# Shaping a minibinder for a peroxiredoxin

Target, a thioredoxin-dependent peroxiredoxin from Betaproteobacteria: MTRRILARLAAFGLASIGLSPALAALDIGDPVPKFTATAALGGKAFTYSLADALAKGPVVVYFFPAAGTTDCNIEAHAFAEAMEQFEAVGASVIGVSADDIETLKDFSVKQCQSKFPVAADRSKVVIEGFDAVMQTRPDFANRLSYVVAPNGTVAYYYQNLNPDKHVERMLNALKALPKQTAQR

Starting binder, 70 residues: QEPEATMEFEEEDGQLVPKFKGPGAKALQDKFMKKYVEILKKNGIDPIKALSPEEQQIMTKEMQKYLDSQ

Here is the predicted structure of the unmutated complex.
């Protein structure tokens, strides 16, 4: 017995919208790897700990393909402009790419406006652990953003090569989290 | 055994996003992605950044031809 999946791409109005690639990500509720990594903030390297950040509140972990490209610059600027909004809901932000730390030191100042850290994951151990490898270009991280709840599980994710909606989606998901830390 | 996975499209942010469910979903997703990458290479499209509207149309048309042939 053979089952075939009937594609409905034509039924959705091919002329008016595009097709996204197949996307992989951790599922809602999955535990994340609580990594440590060398990160840059304001041009200075330090050791970032996801576990330490989660002890303070939810964390947005966002992956981006390559520092210095137009879309990565747009996304980093958008996160930097929104940092007060993230802080207002008790969240912190960490960007992750496969760029080396020296590249990310410069990026942390010029594009992230010294407002949040970016981690260098040259070996892609963190990227792979979050299922964030760009399948079309495996040397790079995908454009994929997670809200990680303080208990270390995925609360939400958004995957889109277009940089424009990642910040909005992360903020909306953070506002939907239970406010248990506010009751302490 | 034949895979019993399903592929359905959901609209998200103006794009059709394939969703894979059921036993064999990973294998079906891998097959889809292999073809998607072949079409990118055939058309000289670098996916490191968001595709232009023209590149999106190319990918949509070529992937529809592939899916219709399945």
């Amino acid at each position: 017995m053979t089952r075939r999946i009937l594609a409905r791409l034509a039924a959705f109005g091919l002329a008016s919208i595009g097709l996204s690639p197949a996307l992989a990500a951790l599922d809602i509720g999955d535990p994340v790897p609580k990594f440590t990594a060398t990160a840059a903030l304001g041009g200075k390297a330090f050791t970032y700990s996801l576990a330490d950040a989660l002890a303070k509140g939810p964390v947005v972990v966002y992956f981006f393909p390559a520092a210095g490209t137009t879309d990565c610059n747009i996304e980093a600027h958008a996160f930097a402009e929104a940092m007060e909004q993230f802080e207002a809901v008790g969240a912190s932000v960490i960007g992750v790419s496969a760029d080396d730390i020296e590249t990310l030191k410069d990026f942390s100042v010029k594009q992230c406006q010294s407002k949040f850290p970016v981690a260098a994951d040259r070996s892609k151990v963190v990227i792979e652990g979050f299922d964030a490898v760009m399948q079309t270009r495996p040397d790079f991280a995908n454009r994929l953003s997670y809200v990680v709840a303080p208990n270390g599980t995925v609360a939400y994710y958004y995957q889109n090569l277009n940089p424009d909606k990642h910040v909005e989606r992360m903020l909306n998901a953070l506002k939907a989290l239970p406010k248990q830390t506010a009751q302490r | 055994q034949e895979p019993e996975a399903t592929m359905e499209f959901e609209e998200e942010d103006g794009q059709l996003v394939p969703k894979f469910k059921g036993p064999g979903a990973k294998a079906l997703q891998d097959k889809f992605m292999k073809k998607y990458v072949e079409i990118l290479k055939k058309n000289g499209i670098d996916p490191i950044k968001a595709l232009s509207p023209e590149e999106q149309q190319i990918m949509t048309k070529e992937m529809q031809k592939y899916l219709d042939s399945q």

The site spans the target's largely hydrophobic N-terminal stretch, its loops near P65, T136 and N162, and a charged patch at K165 and R169. The binder meets it with two strands, two helices and their loops. Every structure and binding outcome here comes from computation, not experiment.

Each mutant is built on the current lead and compared with it. Residues belong to the binder unless marked as the target's.

## Helix 1 and its surroundings

Q: E11 grazes target I17, while Q29 rests on target A22 and hydrogen-bonds to the target L23 backbone. True or false: E11A+Q29L is predicted to favor binding.

A: False; it looks about the same, so the lead stays. A11 makes no lasting contact, and L29 still covers target A22. The lost hydrogen bond may matter little.

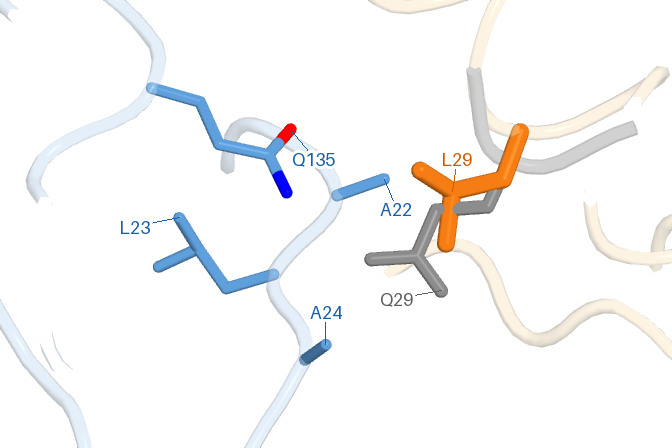
Q29L beside target A22, L23, A24 and Q135, with the old side chain gray, the new one orange and target residues blue. In every panel, a dashed line is a polar contact in that particular model; the description keeps to bonds found in a majority of the models.

Q: Loop residue K49 brushes target D71 and L161. Does K49S weaken predicted binding?

A: No, it strengthens it and becomes the lead. S49 is equally peripheral, but Y36 gains a hydrogen bond to the target L19 backbone, so the benefit may be indirect.

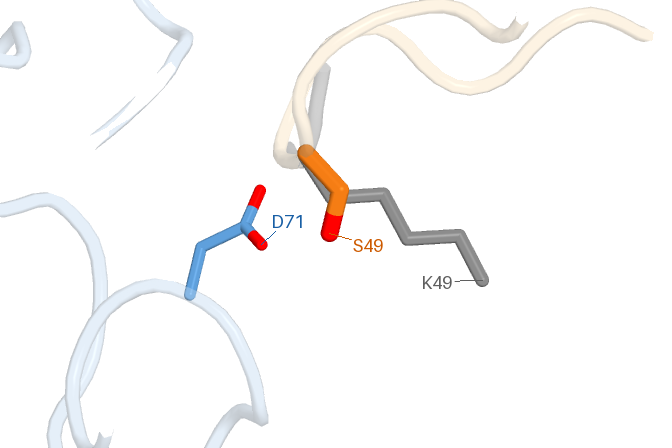
K49S near target D71.

Q: F32 lies against target L19, and P53 in helix 2 has no stable contact. Can F32Y+P53E out-bind the current lead in the model?

A: Yes, and both mutations are kept. Y32 packs against target P21 and hydrogen-bonds to the target S20 backbone, although Y36 loses its bond. E53 stays clear. Tyrosine's added hydroxyl plausibly helps, but is not tested alone.

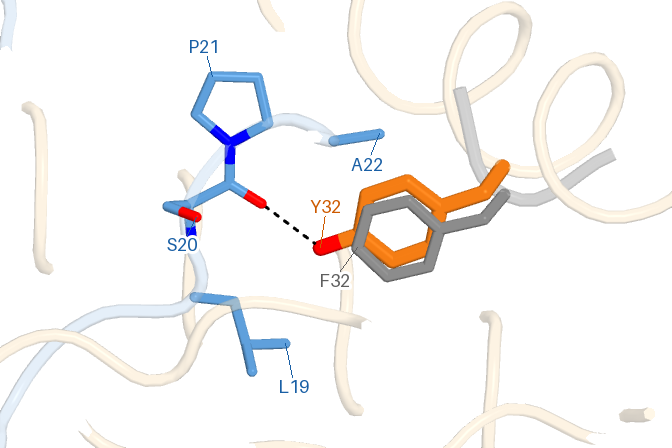
F32Y beside target L19, S20, P21 and A22.

Q: Q29 rests on target A22, and Q64 in helix 2 skims target L9, F12 and L19. True or false: Q29F+Q64E should favor binding in the model.

A: False; it fares far worse, with no reliable pose to inspect. The ring may be too bulky where leucine was tolerated, or the new charge may suit its greasy neighbors poorly.

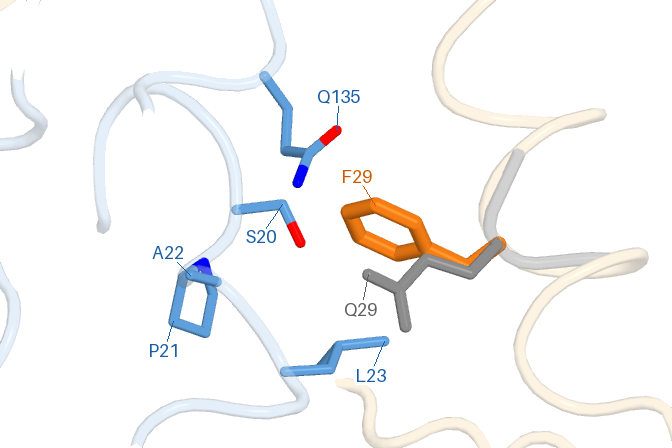
Q29F with target S20 to L23 and Q135.

Q: Y32 engages target S20 and P21, and L40 leans on target T136. Is Y32V+L40N expected to weaken binding?

A: Yes, severely, and the model cannot place the binder with confidence. Losing an aromatic ring and a leucine together probably strips helix 1 of needed packing.

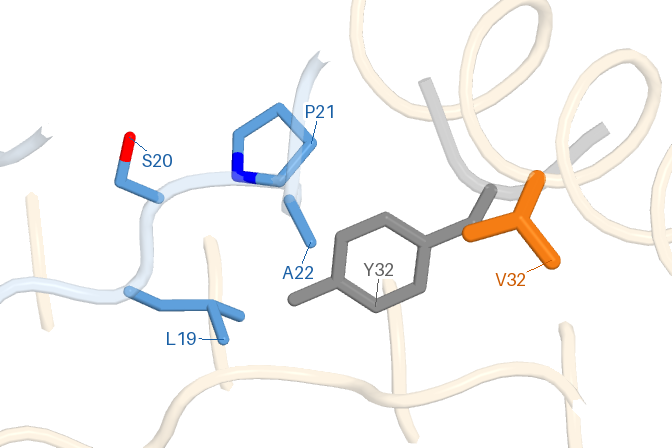
Y32V with target L19 to A22.

## Helix 2, the adjoining loop and the strands

Q: V17 in strand 2 touches target L23, and Q56 in helix 2 touches target G18. Can V17I+Q56N beat the current lead's predicted binding?

A: Yes, and it takes over. Both residues keep their partners, while Y36 regains its bond to target L19 and T60 loses its own. These conservative swaps may refine the fit.

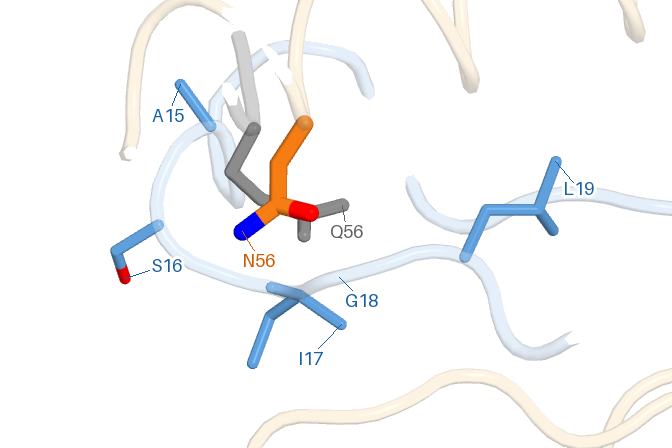
Q56N beside target A15 to L19.

Q: A50 makes a backbone hydrogen bond to target D71 and touches target N162; T60 grazes target L9, I17 and L19. True or false: A50L+T60I would improve predicted binding.

A: True, and both carry forward. L50 keeps alanine's contacts and reaches target L161, while I60 settles on target I17. Each adds hydrophobic packing, so either could be responsible.

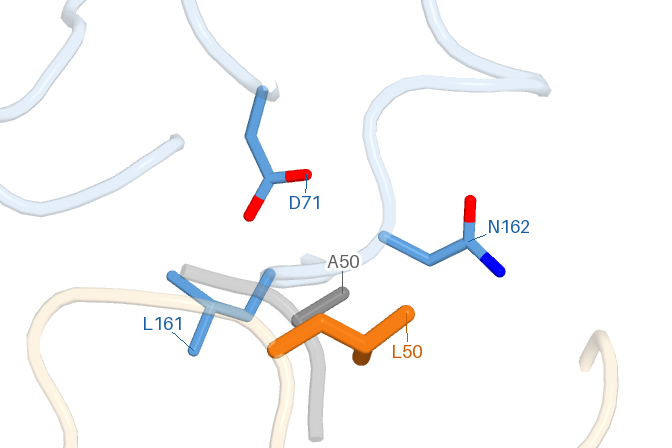
A50L beside target D71, L161 and N162.

Q: I60 sits on target I17, and D68 just reaches target R3. Does I60G+D68N weaken computed binding?

A: Yes, it does. G60 only skims the target, N68 has no lasting contact, and M59 leaves target L19. Glycine removes packing and may loosen the helix.

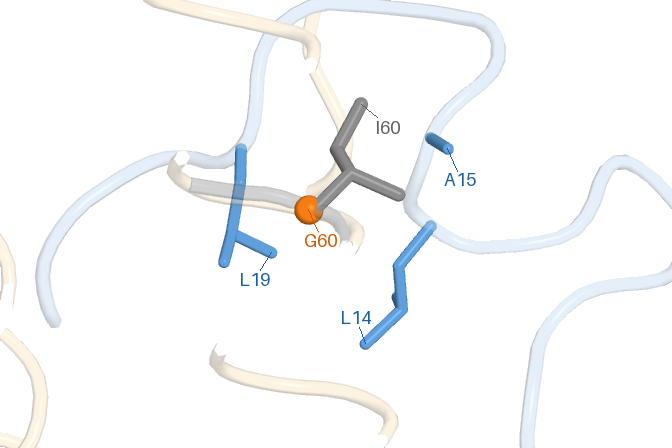
I60G near target L14, A15 and L19, with the old binder overlaid on the new pose.

Q: Neither M7 in strand 1 nor loop residue L51 holds a steady contact in the current lead. Can M7V+L51P out-bind it in the model?

A: Yes, and it becomes the lead. V7 pairs its backbone with target L6 and R8 and packs against target A7; P51 stays out of contact. Valine's preference for strands may encourage this pairing, though proline could also help by stiffening the loop.

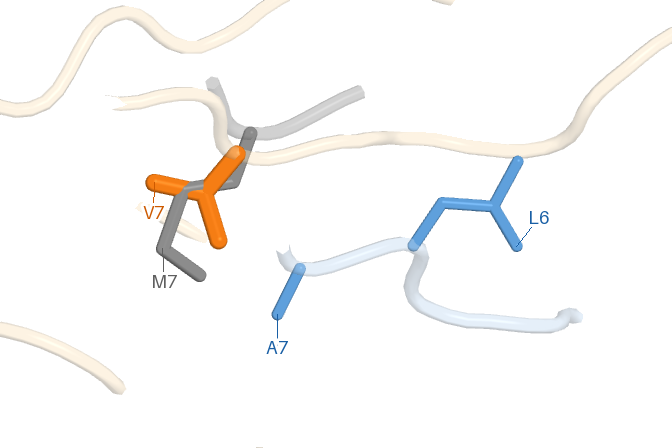
M7V beside target L6 and A7, with the old binder overlaid on the new pose.

## Around target residues 17 to 22

Q: P18 in strand 2 lies against target S20 and P21, and M59 against target L19. True or false: P18A+M59A is predicted to favor binding.

A: False; it strongly disfavors it. A18 forms backbone hydrogen bonds with target S20 and A22, but A59 loses contact. The new bonds apparently cannot replace the lost packing or proline's rigidity.

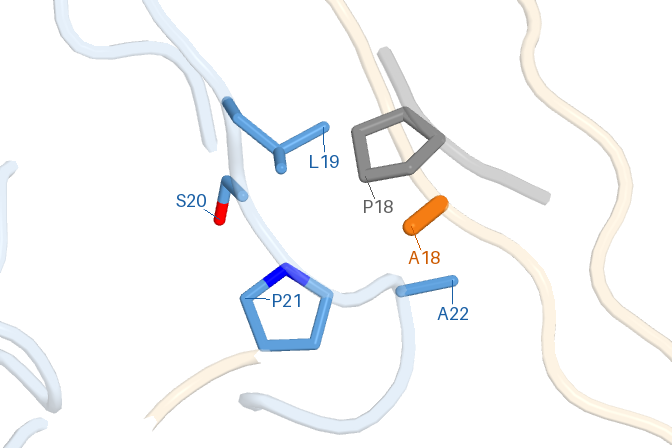
P18A beside target L19 to A22.

Q: M33 in helix 1 bridges target P21, A22 and Q135. Does M33S weaken predicted binding?

A: Yes, sharply. S33 hydrogen-bonds to the backbone of target P21 and A22 and touches target L23, but no longer reaches target Q135. This single mutation suggests that filling the space matters more than adding polar bonds.

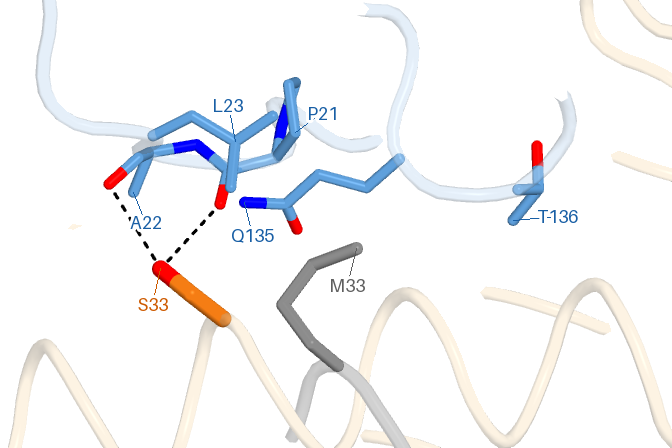
M33S among target P21, A22, L23, Q135 and T136.

Q: In strand 1, F9 packs against target L9 and L19, while E12 forms a salt bridge with target R169 and a backbone hydrogen bond with target N160. Can F9I+E12G out-bind the current lead in the model?

A: No, it falls far short. I9 touches target I5 and L9 but misses target L19. G12 keeps the backbone bond without the salt bridge. Either loss could be costly.

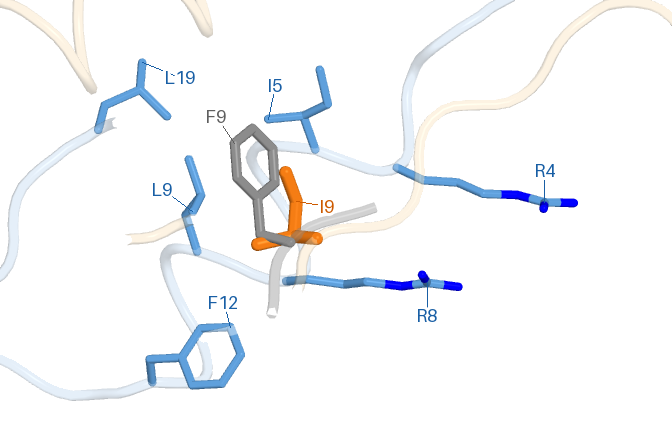
F9I with target R4, I5, R8, L9, F12 and L19.

Q: I60 now contacts target L9 and I17. True or false: I60F would favor binding in the model.

A: False; it disfavors it. F60 covers target I17, G18 and L19 but leaves target L9, and N56 loses target I17. The ring seems to fit less well than branched isoleucine.

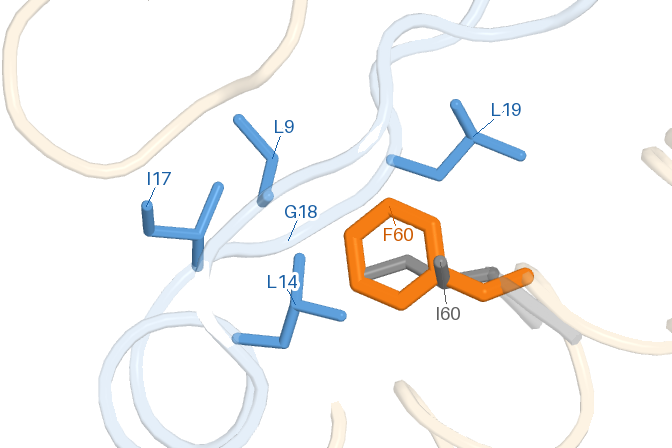
I60F among target L9, L14, I17, G18 and L19.

Q: F20 in strand 2 rests on target A22, and I60 on target L9 and I17. Is F20W+I60M expected to weaken binding?

A: Yes, greatly. Both new side chains merely brush those partners, suggesting that shape matters as well as hydrophobicity.

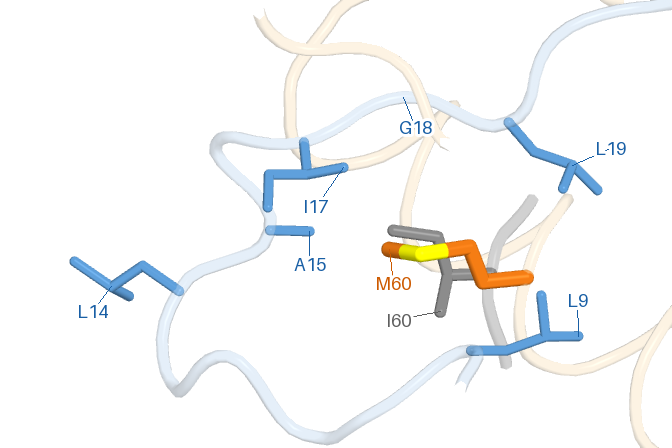
I60M with target L9, L14, A15 and I17 to L19.

## Polar residues in the loops and strands

Q: E4 lies against target R4, and loop residue D46 forms a salt bridge with target R137. Can E4W+D46G surpass the current lead's predicted binding?

A: No, it falls well behind. W4 shifts to target T2, and G46 loses contact. Removing acids beside arginines probably sacrifices favorable charge pairing.

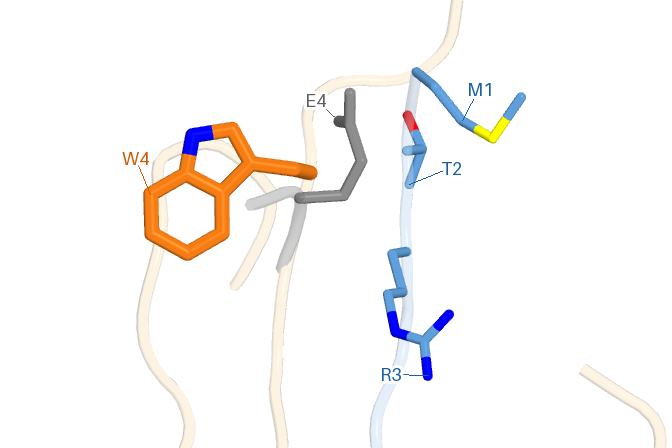
E4W near target M1, T2 and R3, with the old binder overlaid on the new pose.

Q: F9 contacts target L9 and L19, and Q15 in strand 2 contacts target G18, N160 and L161. True or false: F9V+Q15K is predicted to favor binding.

A: False; it fares far worse. V9 keeps target L9 but, like isoleucine, misses target L19. K15 trades glutamine's partners for target S20. Shorter reach at position 9 is a plausible cause, though neither mutation is isolated.

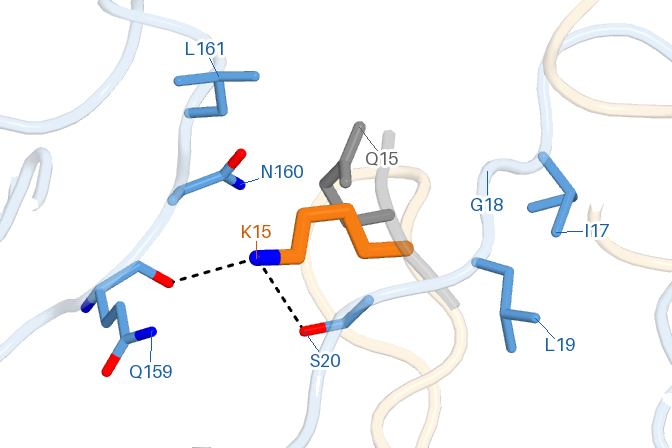
Q15K with target I17 to S20 and Q159 to L161.

## What this target wants

The best design combines M7V+V17I+F32Y+K49S+A50L+L51P+P53E+Q56N+T60I. It has a confidently modelled interface and is predicted to bind far better than the start.

Final binder: QEPEATVEFEEEDGQLIPKFKGPGAKALQDKYMKKYVEILKKNGIDPISLPSEEENQIMIKEMQKYLDSQ

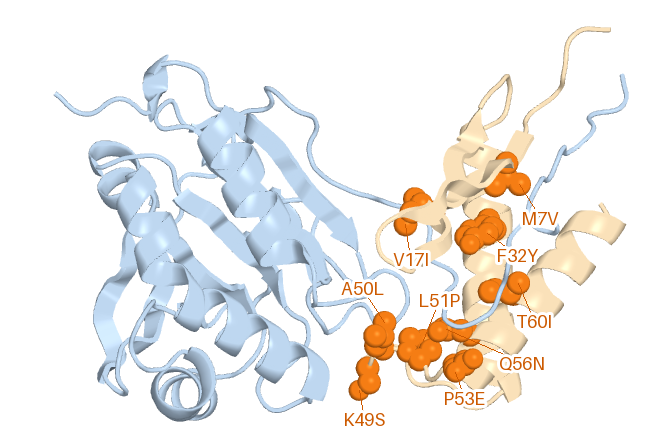
The final complex, with the target pale blue, the binder pale orange and side chains that differ from the start as orange spheres.

The predictions favor strands that pair with the target's N-terminal backbone through V7, G14 and L16, surrounded by well-fitted hydrophobic side chains. F9 and M59 cover target L19, while P18, Y32, M33 and Y36 enclose target P21, with the tyrosines also supplying hydrogen bonds. Branched aliphatic residues suit positions 40, 50 and 60, and serine is preferred to lysine at 49. At the edges, the favored design keeps acidic E8 facing target R8, E12 and D13 facing target R169, and D46 facing target R137.

The predictions argue against trading packing for hydrogen bonds, shrinking residues 9 or 32, removing paired acids, or placing larger rings at 20, 29 or 60. The evidence is clearest at 33, 49 and 60, where mutations are tested alone.